Student: The target is an HNH domain-containing protein, or possibly one domain of it: MTDKELDHYNKQQYKKMLAKIKEDSGCVDCGISNHIILDFDHIRDKKYNVSRMIHDGFSWKAIKKEIEKCEVVCANCHRIRTHNRLAG

The starting nanobody, numbered sequentially rather than by an antibody scheme, is: QVQLVESGGGLVQAGGSLRLSCAASGSTFNILTMGWYRQAPGKQREVVATSKTGGGERYADSVKGRFTISRDNDKNTVDLQMNNLKPEDTADYYCRAARRIRPGIYKSYWGQGTQVTVSS

A model of the two together, with the target as the first chain:
Amino acid sequence: MTDKELDHYNKQQYKKMLAKIKEDSGCVDCGISNHIILDFDHIRDKKYNVSRMIHDGFSWKAIKKEIEKCEVVCANCHRIRTHNRLAG
Amino acid sequence: QVQLVESGGGLVQAGGSLRLSCAASGSTFNILTMGWYRQAPGKQREVVATSKTGGGERYADSVKGRFTISRDNDKNTVDLQMNNLKPEDTADYYCRAARRIRPGIYKSYWGQGTQVTVSS
Repeated sequence: MTDKELDHYNKQQYKKMLAKIKEDSGCVDCGISNHIILDFDHIRDKKYNVSRMIHDGFSWKAIKKEIEKCEVVCANCHRIRTHNRLAG
Repeated sequence: QVQLVESGGGLVQAGGSLRLSCAASGSTFNILTMGWYRQAPGKQREVVATSKTGGGERYADSVKGRFTISRDNDKNTVDLQMNNLKPEDTADYYCRAARRIRPGIYKSYWGQGTQVTVSS
């Protein structure tokens, strides 16, 4: 297996692992479990955008560490949270 | 593991009231959100009301002013007082708890459901 093939394989596994994390959680606010519409919403100390970290080549250890700062929310609830923070 | 048991469903006339109750047992540490959801035949399950630890209740628009969620964090229970019931409130009602099992990692737990039927 070439280095490029291993990198591709790892990225696909990380995508599957993120999807499972989202589905097991469901949206923390409303409970919808379809991972396609679920995001990681930072509740502290944002350093990276989790959705881009796989494509940017981060290790799973780094992705897990960033996820520790997040709650899983659906797009609608994420937009509501963002609005409430700005109106604050 | 968390087990959720719903009770309080039944048949009621339009305009009437019911109180649903849900008790969580097992590994109930770190429950963040408890809530009530419903599913009518042939429809997707929808949120009815949720209560976050530390306050913050949210309601579906269709039940605002009629339903009240209340939570007892010491007993790990969540209740739904349903007033002025309408035939369109007929559904299976499910309790949910979202628990943080590790930093950043949450899991949803669901009850088996309790049927509410509102006759016209």

Tutor: All structures and binding outcomes here are computed, not measured.

Student: What do glycine in place of the nanobody's Thr33, in CDR1, and proline in place of Ser108, in CDR3, do?

Tutor: They are predicted to be deleterious, so the starting design remains the baseline. Neither version has a reliable placement on the target, so contacts cannot say why.

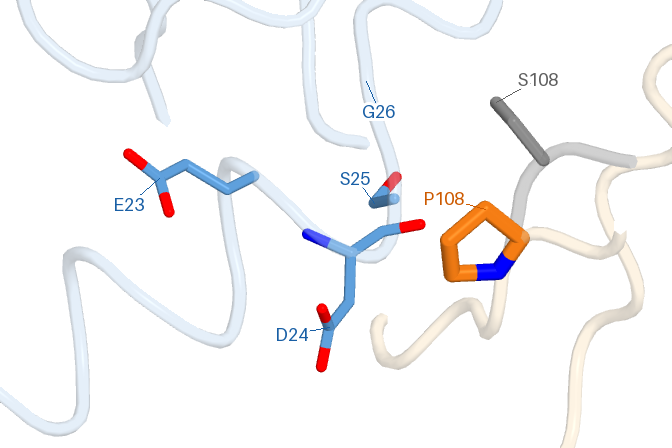
Proline in place of Ser108 near the target's Asp24 and Ser25, with the old side chain gray, the new one orange and target residues blue. Only one of the repeated predictions is pictured each time, with dashes for its possible hydrogen bonds; the text follows the consensus of the predictions, so the two can differ.

Student: And serine in place of Thr50, in CDR2, with asparagine in place of Arg96, in CDR3?

Tutor: That design is inferior by the score. It gives up a positive charge, and its position stays uncertain.

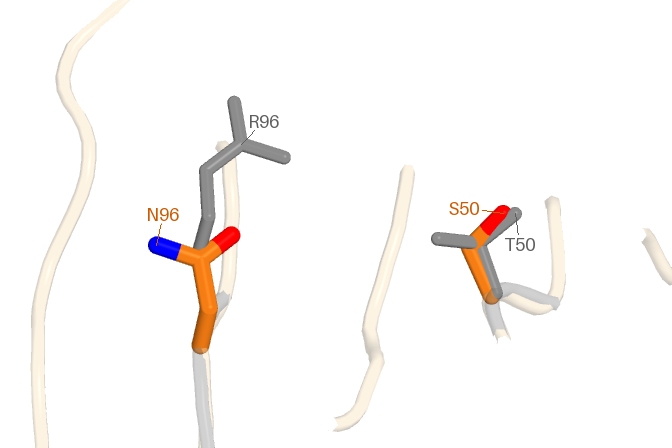
Serine in place of Thr50 and asparagine in place of Arg96, with the old binder overlaid on the new pose and no target residue nearby.

Student: What about leucine in place of Gly104 and aspartate in place of Tyr106?

Tutor: These CDR3 mutations are expected to hurt. Losing glycine's flexibility or tyrosine's ring might matter, but no trustworthy interface shows it.

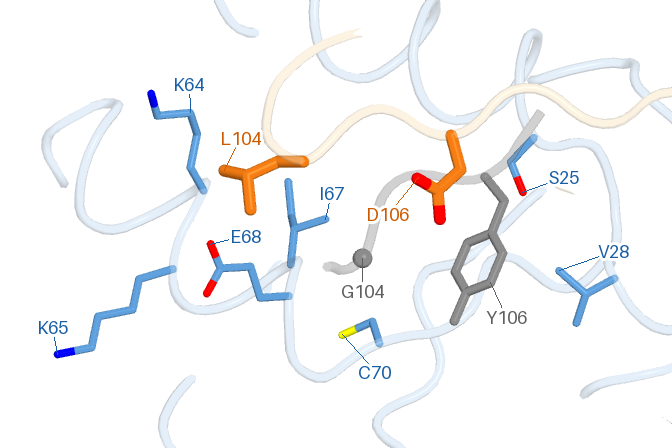
Leucine in place of Gly104 and aspartate in place of Tyr106, near the target's Ser25, Ile67 and Glu68.

Student: Lysine in place of Gly104, with histidine in place of Lys107?

Tutor: The pair is predicted to be deleterious. Moving a positive charge along CDR3 leaves the docking unresolved.

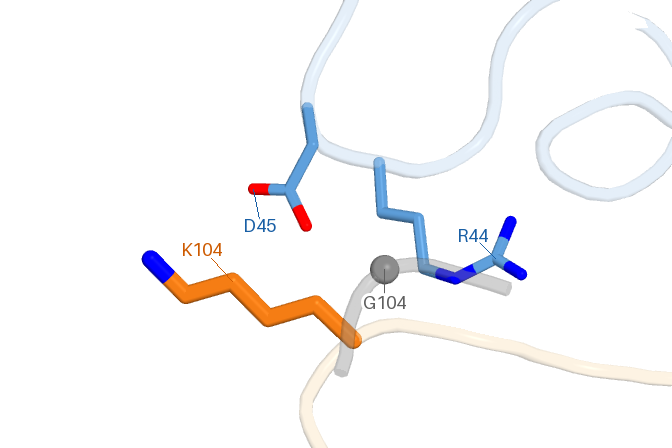
Lysine in place of Gly104 near the target's Arg44 and Asp45, with the old binder overlaid on the new pose.

Student: How does arginine in place of Lys52, in CDR2, fare?

Tutor: It is predicted to be neutral and is not kept. Contacts do emerge: the arginine forms salt bridges with the target's Asp29 and Glu71. It also lies near the target's Arg81, whose like charge may offset the attraction.

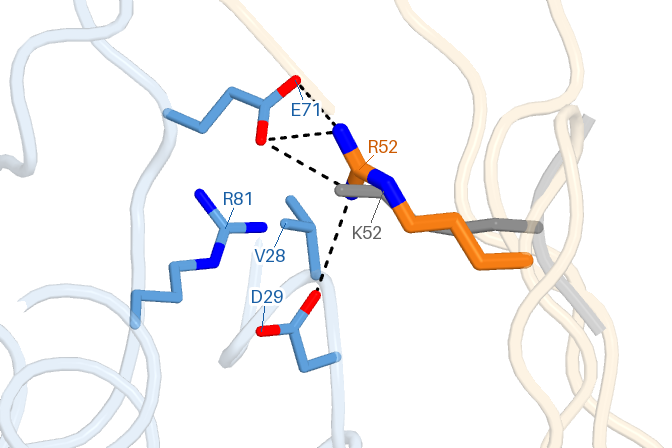
Arginine in place of Lys52, with the target's Asp29, Glu71 and Arg81.

Student: And valine in place of Ile105?

Tutor: This is inferior by the score. The CDR3 side chain loses a carbon, but with the pose uncertain, the cause is unclear.

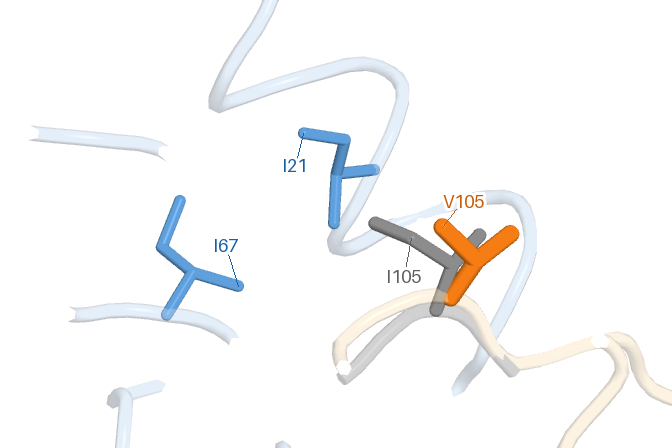
Valine in place of Ile105, with the target's Ile21 and Ile67.

Student: What of tryptophan in place of Tyr106 and glycine in place of Ser108?

Tutor: Together they are expected to hurt. A larger ring and a looser backbone give no dependable interface.

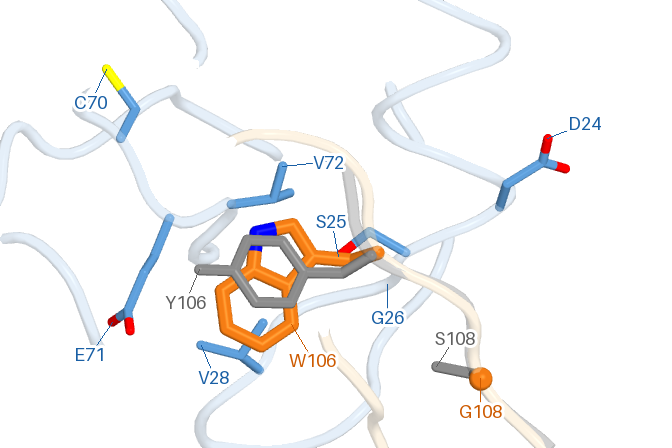
Tryptophan in place of Tyr106 and glycine in place of Ser108, near the target's Asp24, Ser25 and Val28.

Student: Leucine in place of Thr33, with histidine in place of Arg96?

Tutor: By the score, this is inferior to the starting design, again with no settled contacts to explain it.

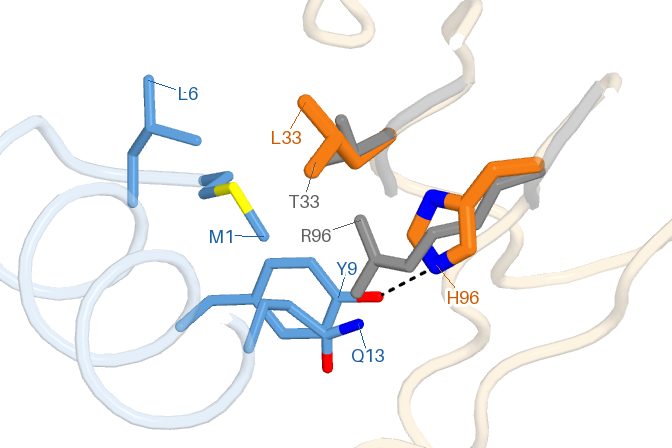
Leucine in place of Thr33 and histidine in place of Arg96 near the target's Tyr9 and Gln13, with the old binder overlaid on the new pose.

Student: What about leucine in place of Ala98 and glutamine in place of Ser108, both in CDR3?

Tutor: They are predicted to be beneficial, and this becomes the baseline. A defined interface appears, with Leu98 against the target's hydrophobic Val28. Gln108 makes a backbone-to-backbone hydrogen bond with the target's Asp24, rests against Ser25 and Gly31, and hydrogen-bonds to Gly31's backbone. The longer side chains plausibly reach a loop that alanine and serine could not, though their shares cannot be separated.

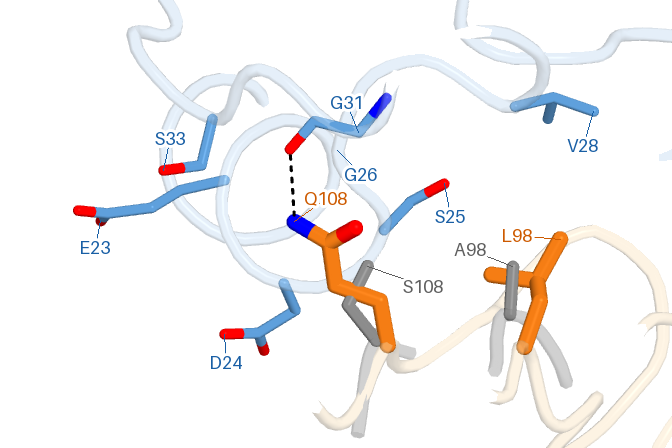
Leucine in place of Ala98 and glutamine in place of Ser108, with the target's Asp24, Ser25, Val28 and Gly31.

Student: And serine in place of Phe29, in CDR1, with leucine in place of Ile101, in CDR3?

Tutor: This design is superior by the score, so both are carried forward. Neither position holds a lasting contact before or after. Elsewhere, the nanobody's Lys107 gains packing and a salt bridge with the target's Asp24, suggesting an indirect effect on the loops.

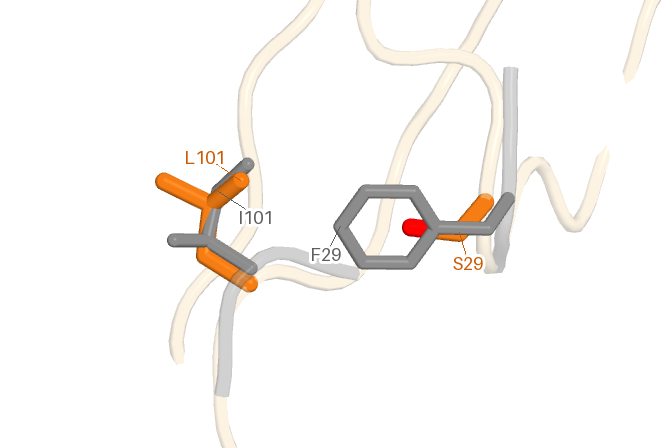
Serine in place of Phe29 and leucine in place of Ile101, with no target residue close enough to draw.

Student: Asparagine in place of Pro103, with tyrosine in place of Gly104?

Tutor: These are expected to hurt, and the baseline stands. Asparagine lies against the target's Glu68 as proline did. Where glycine only grazed the surface, tyrosine presses on the target's Ile21, Lys64, Ile67 and Glu68. But the nanobody's Ile105 loses Ile21, so the ring may displace a useful neighbor. New polar contacts from the nanobody's Arg58 and Arg96 do not compensate.

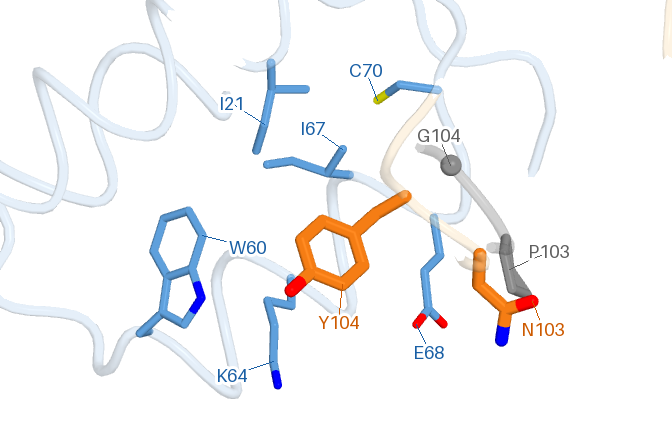
Asparagine in place of Pro103 and tyrosine in place of Gly104, with the target's Ile21, Lys64, Ile67 and Glu68.

Student: What about valine in place of Ile105 together with lysine in place of Tyr106?

Tutor: The combination is predicted to be deleterious. Valine falls short of the target's Ile21, which isoleucine reached. Lysine keeps tyrosine's backbone hydrogen bond to the target's Ser25 but not its packing there. Either loss could matter, despite the same gains at the nanobody's Arg58 and Arg96.

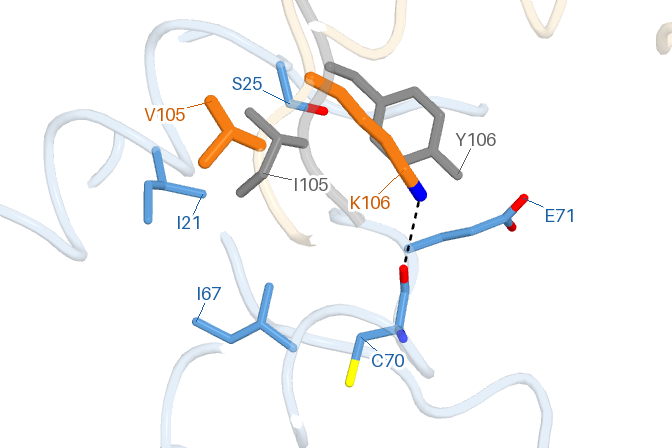
Valine in place of Ile105 and lysine in place of Tyr106, with the target's Ile21 and Ser25.

Student: How about valine in place of Thr33?

Tutor: It is expected to help and joins the baseline. Threonine made no stable contact, while valine, with a methyl replacing the hydroxyl, brushes the target's Val28. The nanobody's Lys52 and Arg58 gain salt bridges to the target's Glu71 and Asp29 respectively, and Leu98 now also meets the target's Ser25. This small nonpolar change may seat the whole face better.

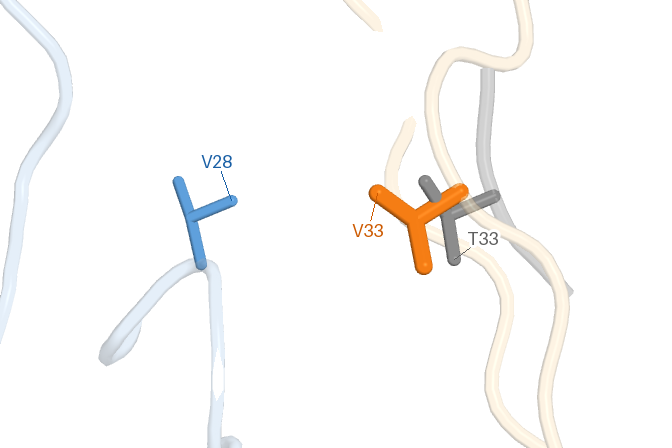
Valine in place of Thr33, with the target's Val28.

Student: And lysine in place of Arg58, in CDR2, with methionine in place of Tyr106?

Tutor: The pair is predicted to be neutral and is set aside. Lysine loses arginine's salt bridge to the target's Asp29, while methionine preserves both the backbone bond and the packing at the target's Ser25. Unless the effects cancel, neither that bridge nor an aromatic ring seems essential.

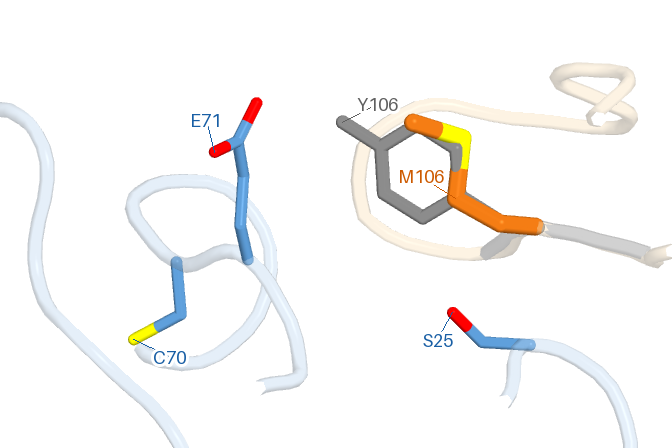
Methionine in place of Tyr106, with the target's Ser25, Cys70 and Glu71.

Student: What does valine in place of Tyr106 do alone?

Tutor: It is far inferior by the score. The backbone bond to the target's Ser25 survives, but the packing goes, as do the salt bridges from the nanobody's Lys52 and Arg58. Short, branched valine probably cannot cover Ser25 as tyrosine and methionine do.

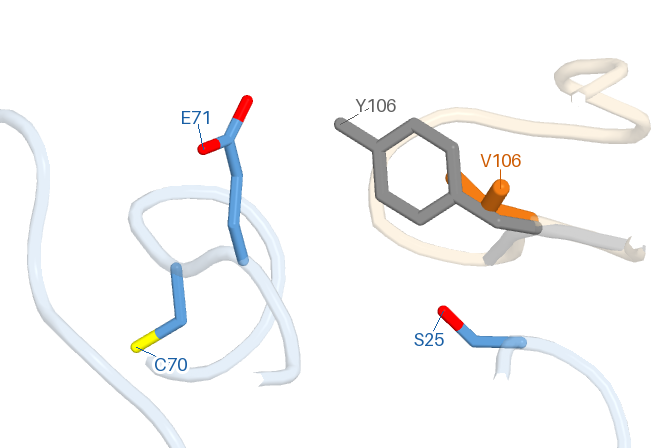
Valine in place of Tyr106, with the target's Ser25, Cys70 and Glu71.

Student: Arginine in place of Lys52, with histidine in place of Tyr106?

Tutor: This is predicted to be beneficial and becomes the baseline. Like lysine, arginine pairs with the target's Glu71 near Arg81. Like tyrosine, histidine bonds to and lies against the target's Ser25. Those unchanged contacts do not explain the gain. Arginine alone was neutral, but in a different background, so neither mutation can take the credit.

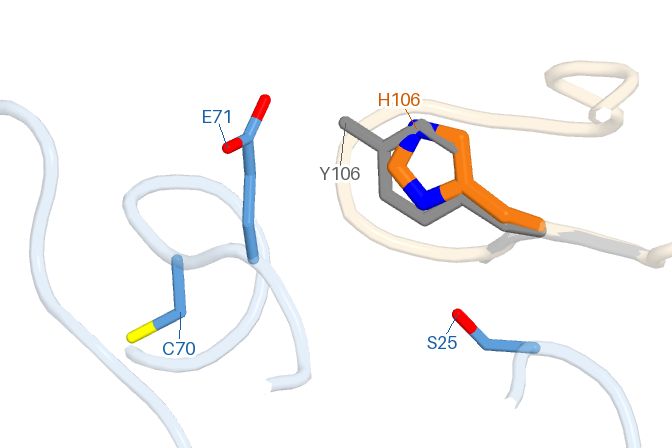
Histidine in place of Tyr106, with the target's Ser25, Cys70 and Glu71.

Student: What about valine in place of Leu32, in CDR1, and valine in place of Pro103?

Tutor: They are expected to hurt badly. Position 32 loses its light touch on the target's Glu71, position 103 still meets Glu68, and the nanobody's Lys107 stops packing against the target's Asp24. These losses look small for such a drop. Proline may be holding CDR3 in shape, though it was never replaced alone.

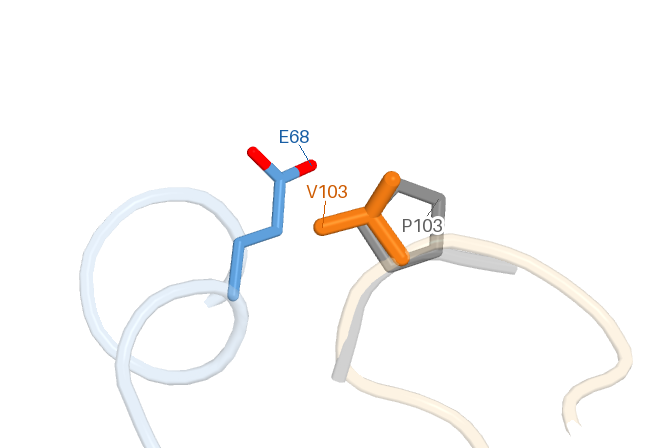
Valine in place of Pro103, with the target's Glu68.

Student: And asparagine in place of Arg58, with phenylalanine in place of Leu98?

Tutor: The pair is predicted to be strongly deleterious. In this baseline Arg58 has no persistent contact, nor does asparagine. Phenylalanine keeps leucine's contact with the target's Val28 but loses Ser25, and the nanobody's Arg96 no longer rests against the target's Gly31. The rigid ring may fit poorly, although position 58 could contribute.

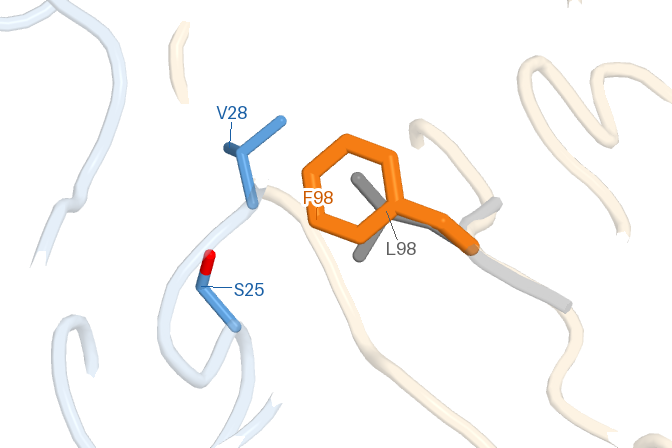
Phenylalanine in place of Leu98, with the target's Ser25 and Val28.

Student: Which design comes out best overall?

Tutor: The one carrying Ser29, Val33, Arg52, Leu98, Leu101, His106 and Gln108. It is far superior to the start by the score, with a confidently predicted interface: QVQLVESGGGLVQAGGSLRLSCAASGSTSNILVMGWYRQAPGKQREVVATSRTGGGERYADSVKGRFTISRDNDKNTVDLQMNNLKPEDTADYYCRALRRLRPGIHKQYWGQGTQVTVSS

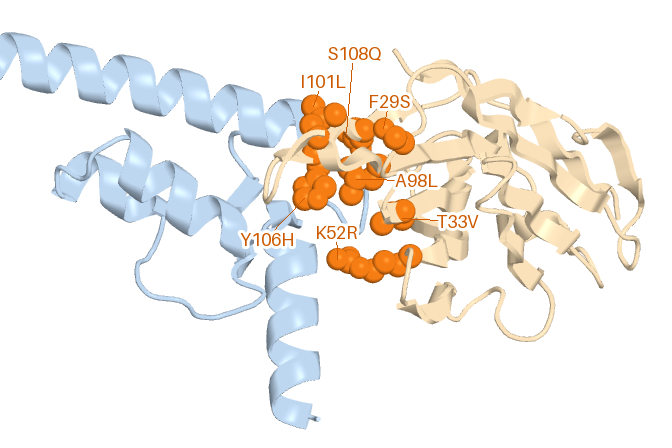
The whole final complex, with the target pale blue, the nanobody pale orange and side chains that differ from the start as orange spheres.

Student: What does this target want from a binder?

Tutor: The predictions favor a CDR3 that grips the target from Asp24 to Gly31, combining backbone hydrogen bonds with close packing. That means leucine at 98 against the target's Ser25 and Val28, glutamine at 108 reaching Gly31, and a side chain at 106 that covers Ser25, such as histidine, tyrosine or methionine. The nanobody's Arg96 bonds to the backbone of the target's Cys27 and Val28, while framework Tyr37 meets the target's Asp29 and Cys30, and framework Trp110 its Gly31.

Around that core, they favor positive side chains at 52 and 107 for the target's Glu71 and Asp24, valine at 33, proline at 103 beside the target's Glu68, and isoleucine at 105 against its Ile21. They argue most clearly against valine at 106, and against shortening 105. From paired mutations only, they also caution against bulk at 104, phenylalanine at 98 and replacing Pro103.